Q: The target is a DUF2218 domain-containing protein from Corynebacterium, possibly just one domain of it, and the binder is a nanobody.

Target sequence: MYGVSMSETVTSTARVRLSSPGRCGKRLAAHFAQTIDATWDSDGSKGLFKFPDATCDVIGTDGVLMFSVEGPRDGVEEAERQVATRLIHIANEDDVVVEWLRGGETVARFSRDSA

Starting nanobody: EVQLLESGGGLVQPGGSLRLSCAASGFTFSFANMSWVRQAPGKGPEWVSGIIGWFDDTYYADSVKGRFTISRDNSKNTLYLQMNSLRAEDTAVYYCARKRSLILFFTTGFDYRGQGTLVTVSS

Where does the nanobody sit?

A: Its CDR2 and CDR3 loops lie across the target's β-strands, while CDR1 reaches a neighbouring loop. Every effect described here rests on a computed assessment of a predicted interface, so neither structures nor outcomes are measured. Residues are numbered sequentially along each chain, not by an antibody scheme. Each mutant is compared with its parent, the best design up to that point.

Q: The binder's Tyr59, in CDR2, rests against the target's Thr61 and hydrogen-bonds to it. How's predicted binding affected by Y59S?

A: Negatively. The mutant can't be placed reliably on the target, so its contacts are unknown. Serine keeps a hydroxyl, but is probably too short to cover the surface the ring does.

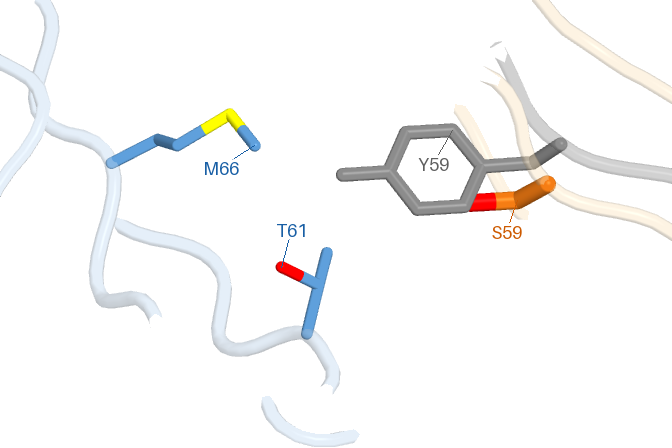
Y59S is shown with the old side chain in gray, the new one in orange, and the target's Thr61 and Met66 in blue. The close-ups each come from a single predicted structure, whose polar contacts are dashed; the text counts only contacts that most of the models share.

Q: In CDR3, the binder's Arg100 forms a salt bridge with the target's Glu70. Say we engineered R100N into the binder. Gain, loss, or no real change in predicted binding?

A: No real change, so the parent stays. Asn100 finds no consistent partner. The binder's Ser101 also loses its hydrogen bond to the target's Asp57, while the binder's Phe106 gains contact with the target's Ile59. The salt bridge may be worth little, or the new packing may offset the losses.

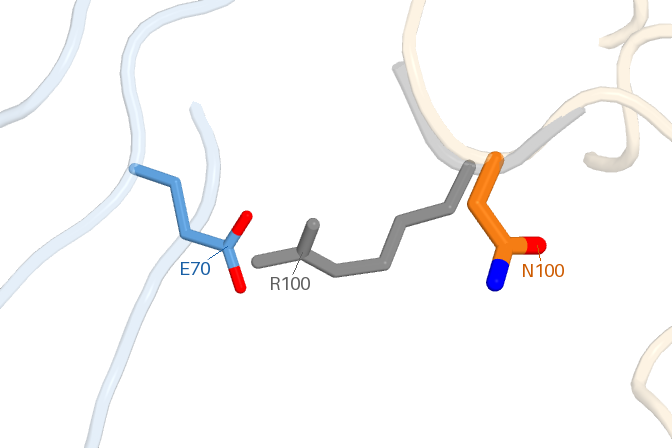
R100N is shown beside the target's Glu70.

Q: Back to the binder's Tyr59 and its contact with the target's Thr61. What's the predicted effect of Y59E on binding?

A: Negative, and strongly so. No dependable arrangement of the complex emerges. Glutamate removes the ring and adds a charge that is probably costly to draw out of water here.

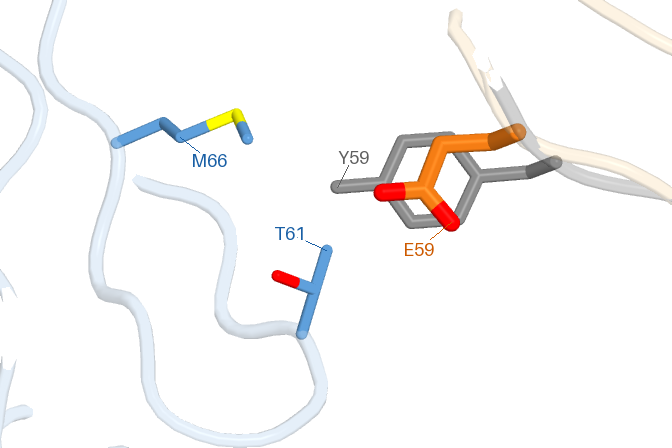
Y59E is shown with the target's Thr61 and Met66.

Q: The binder's Trp54, in CDR2, lies against the target's Leu101 and Gly104. How's modelled binding affected by W54R?

A: Very negatively, and the nanobody's position becomes uncertain. Leucine and glycine offer no countercharge, so arginine is likely a poor match for this patch.

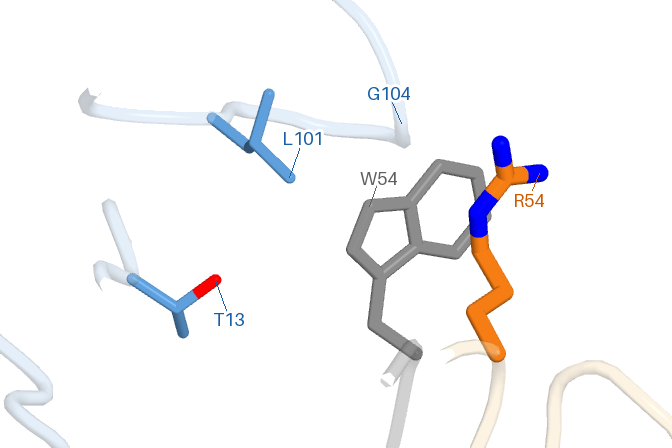
W54R is shown with the target's Thr13, Leu101 and Gly104.

Q: Nearby, the binder's Ile52 touches the target's Met66. Say we put in I52R. Is the prediction a gain, a loss, or no real change?

A: A large loss, with no trustworthy placement. Isoleucine against methionine is a compact hydrophobic pairing, and a long, charged side chain plausibly suits neither the space nor the chemistry.

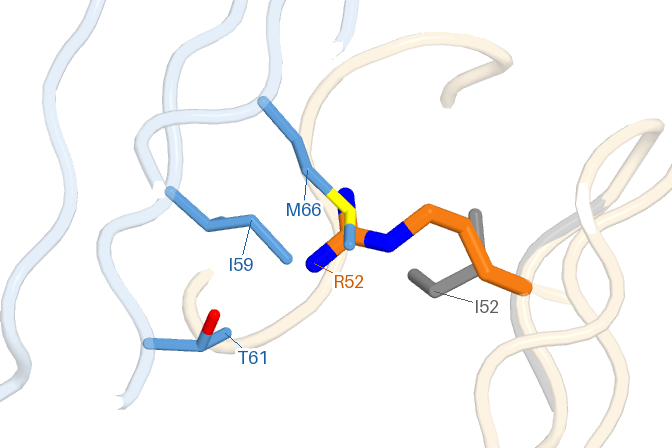
I52R is overlaid on the parent's pose, with the target's Ile59, Thr61 and Met66.

Q: Y59V puts a small hydrophobic residue where the binder's tyrosine meets the target's Thr61. What's its computed effect?

A: Negative. How this mutant would sit is unresolved, but the result suggests that hydrophobicity alone isn't enough. Valine lacks the reach and flat face of a ring.

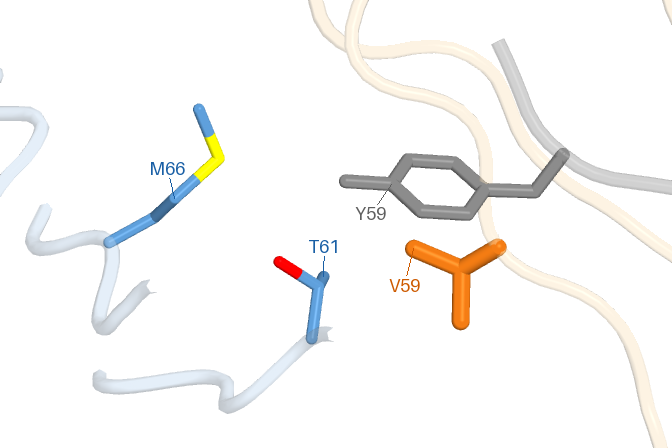
Y59V is shown near the target's Thr61 and Met66.

Q: The binder's Leu102, in CDR3, nestles among the target's Asp57, Ile59, Met66, Phe67 and Ser68, with a backbone hydrogen bond to that aspartate. How's predicted binding affected by L102F?

A: Negatively, by a wide margin, and the complex is no longer well defined. Phenylalanine is also hydrophobic, so shape is the likely problem: a larger, rigid ring may not fit so enclosed a spot.

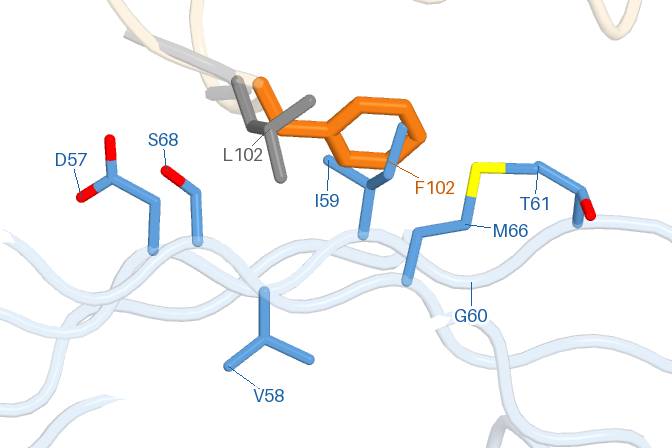
L102F is overlaid on the parent's pose, with target residues including Asp57, Ile59, Met66 and Ser68.

Q: Further along CDR3, Phe105 leans on the target's Ile59. Say we made F105L. Expected gain, loss, or no real change?

A: Loss. The new contacts can't be read with confidence. Leucine may simply cover the target's isoleucine less well than a broad ring does.

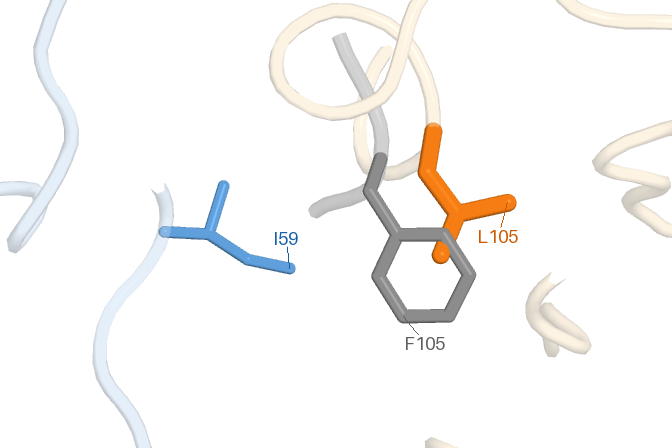
F105L is shown beside the target's Ile59.

Q: The binder's Phe55, in CDR2, spans the target's Thr13, Ala14, Arg15 and Leu101. What's the predicted effect of F55S?

A: Negative, heavily so, with no reliable docking position. A small polar serine would presumably leave that stretch of strand uncovered. The starting design is still the parent.

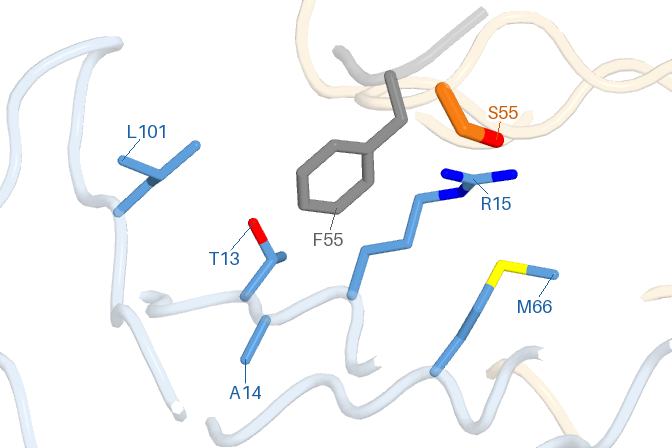
F55S is shown with the target's Thr13, Ala14, Arg15, Met66 and Leu101.

Q: The binder's Ile103, in CDR3, touches the target's Lys46. How's computed binding affected by I103Y?

A: Positively, and this mutant becomes the parent. Tyr103 still touches that lysine, while the binder's Leu102 loses its backbone hydrogen bond to the target's Asp57. A ring may lie well along lysine's hydrocarbon stem, but the contacts don't clearly explain the gain.

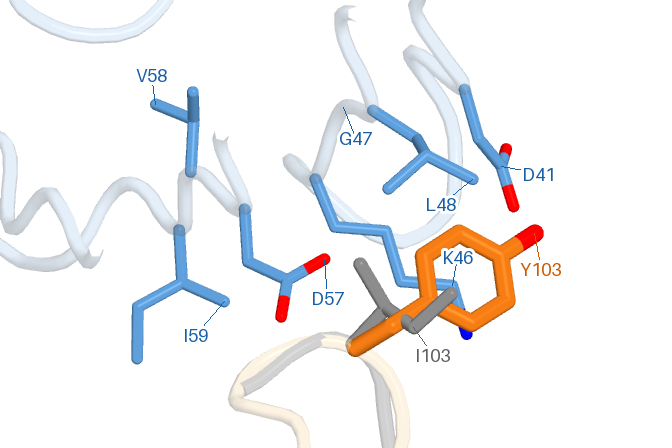
I103Y is shown with target residues including Lys46, Gly47, Leu48 and Asp57.

Q: In this parent, the binder's Tyr59 touches the target's Thr61 without the hydrogen bond. Say we introduced Y59R. Predicted gain, loss, or no real change?

A: A large loss, leaving the binding geometry in doubt. Both arginine and glutamate fare very badly here, which suggests that a charge of either sign is a poor substitute for the ring.

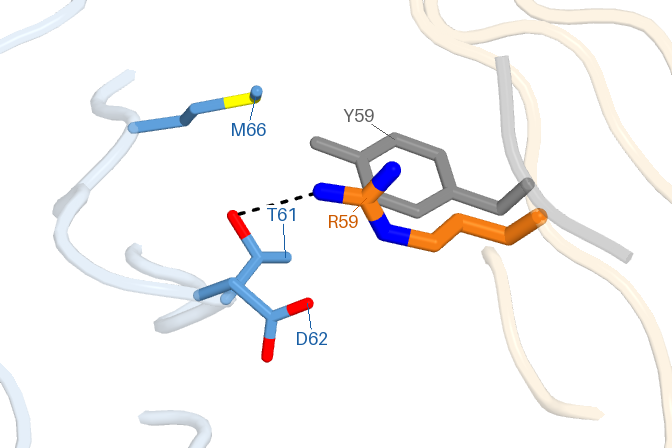
Y59R is shown with the target's Thr61, Asp62 and Met66.

Q: The binder's Trp54 now rests on the target's loop at Gly103 and Gly104. What's the effect of W54V on predicted binding?

A: Positive, so W54V is carried forward with I103Y. Valine only grazes the target's Thr13 and Leu101, so added contact doesn't account for it. Perhaps a compact, uncharged residue lets CDR2 settle more easily than bulky tryptophan or arginine does.

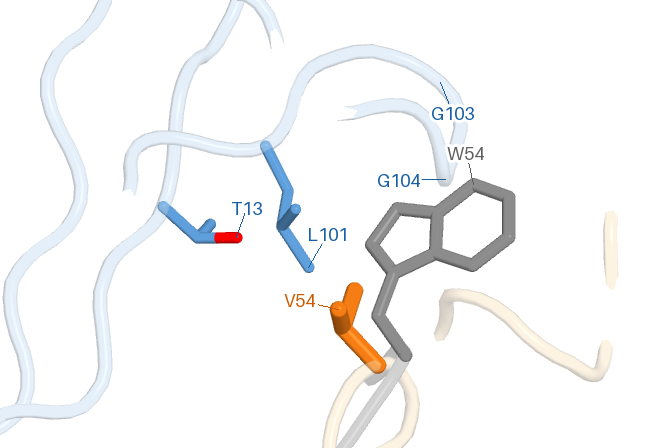
W54V is shown with the target's Thr13, Leu101, Gly103 and Gly104.

Q: Next door, the binder's Phe55 still covers the target's Thr13, Ala14, Arg15 and Leu101. How's modelled binding affected by F55M?

A: Very negatively, and the mutant has no clear seat on the target. Flexible, hydrophobic methionine fails as serine does, so this patch probably needs the flat ring, which can lie against an arginine as well as nonpolar groups.

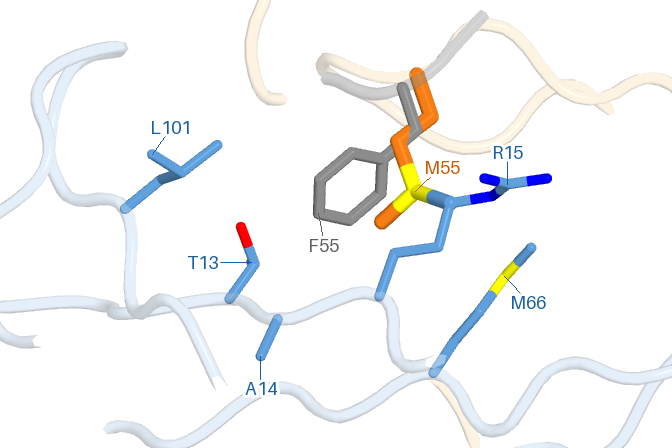
F55M is shown among the target's Thr13, Ala14, Arg15, Met66 and Leu101.

Q: In the current parent, the binder's Tyr59 both touches and hydrogen-bonds to the target's Thr61. Say we engineered in Y59F. Gain, loss, or no real change in expected binding?

A: Gain, and Y59F joins the parent. Phe59 stays against the threonine without the hydrogen bond, though the binder's Phe106 loses contact with that same residue. Given the serine, valine, glutamate and arginine results, the ring seems to be what counts. The hydroxyl's bond may not repay the cost of shedding its water.

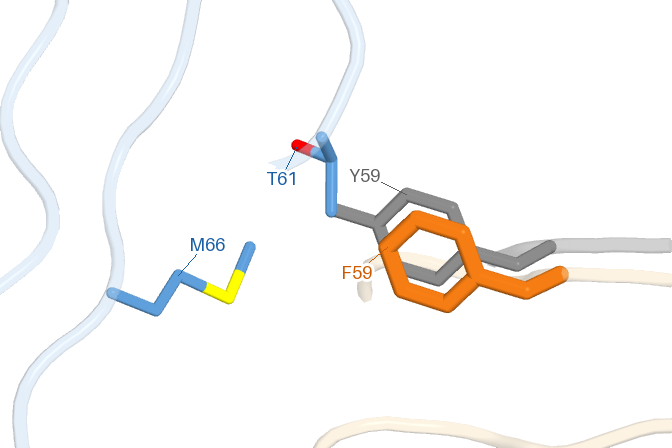
Y59F is shown next to the target's Thr61 and Met66.

Q: The binder's Ser101, in CDR3, hydrogen-bonds to the target's Asp57. What's the predicted effect of S101R?

A: Positive, and the change is kept. Arg101 forms a salt bridge with that aspartate, which also gains packing from the binder's Leu102 and a backbone hydrogen bond with the binder's Tyr103. The binder's Phe106 returns to the target's Thr61. This arginine has an opposite charge to meet, and the pairing probably helps seat the whole loop.

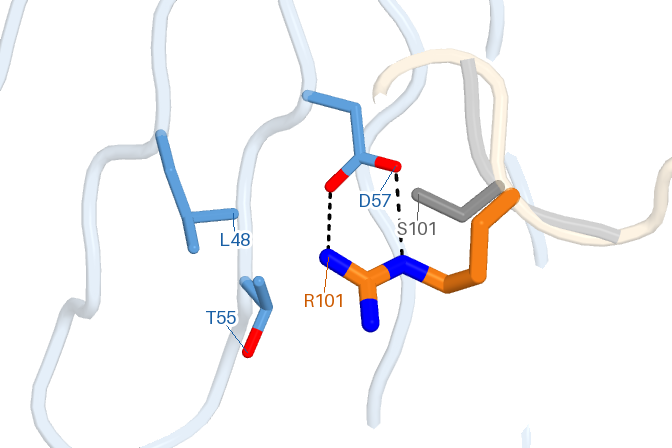
S101R is shown with the target's Leu48, Thr55 and Asp57.

Q: The binder's Tyr103 now contacts the target's Lys46, Gly47, Leu48 and Asp57, besides making that backbone bond. How's predicted binding affected by Y103N?

A: Negatively, so tyrosine stays. Asn103 keeps the backbone bond and the contact with the target's Asp57, but no longer reaches Lys46, Gly47 or Leu48. Since tyrosine also outdoes isoleucine, its broad ring is the likely advantage.

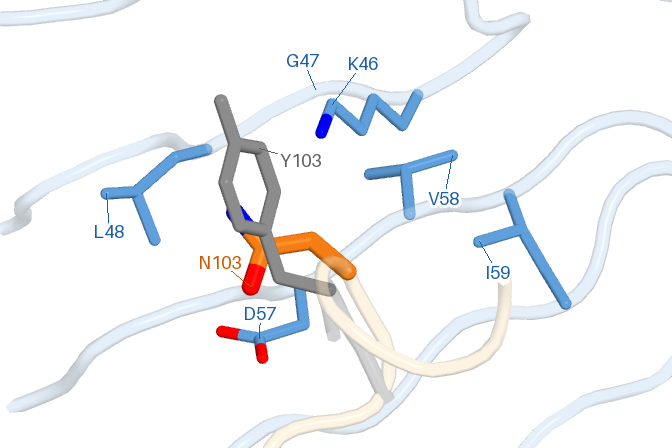
Y103N is shown with target residues including Lys46, Gly47, Leu48 and Asp57.

Q: Which design comes out best overall?

A: The one carrying W54V, Y59F, S101R and I103Y. It is predicted to bind far better than the start, and its interface is modelled with confidence.

Final nanobody: EVQLLESGGGLVQPGGSLRLSCAASGFTFSFANMSWVRQAPGKGPEWVSGIIGVFDDTFYADSVKGRFTISRDNSKNTLYLQMNSLRAEDTAVYYCARKRRLYLFFTTGFDYRGQGTLVTVSS

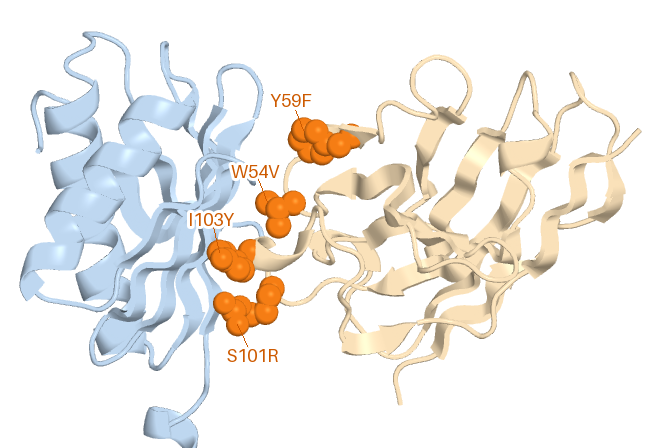
The whole final complex is shown with the target in pale blue, the binder in pale orange, and the side chains that differ from the start as orange spheres.

Q: So what does this target want from a binder?

A: The predictions favor well-fitted hydrophobic and aromatic side chains across its strands. In CDR2, that means Ile52 against the target's Met66, Phe55 over its Thr13 to Arg15 and Leu101, and Phe59 on its Thr61, with a compact valine at binder position 54. In CDR3, it means Leu102 among the target's Ile59, Met66 and their neighbours, Tyr103 along its Lys46 to Leu48, and Phe105 on its Ile59.

Charge is favored where it has a partner, most clearly the binder's Arg101 with the target's Asp57, although the bridge from binder Arg100 to target Glu70 appears dispensable. The binder's own Asp57 pairs with the target's Arg15, and the binder's Phe31 and Phe106 add packing, but no mutant tests those positions.

The predictions argue against arginine at binder positions 52 and 54, either charge at 59, a bulkier ring at 102, and giving up the aromatic side chains at 55, 59, 103 or 105.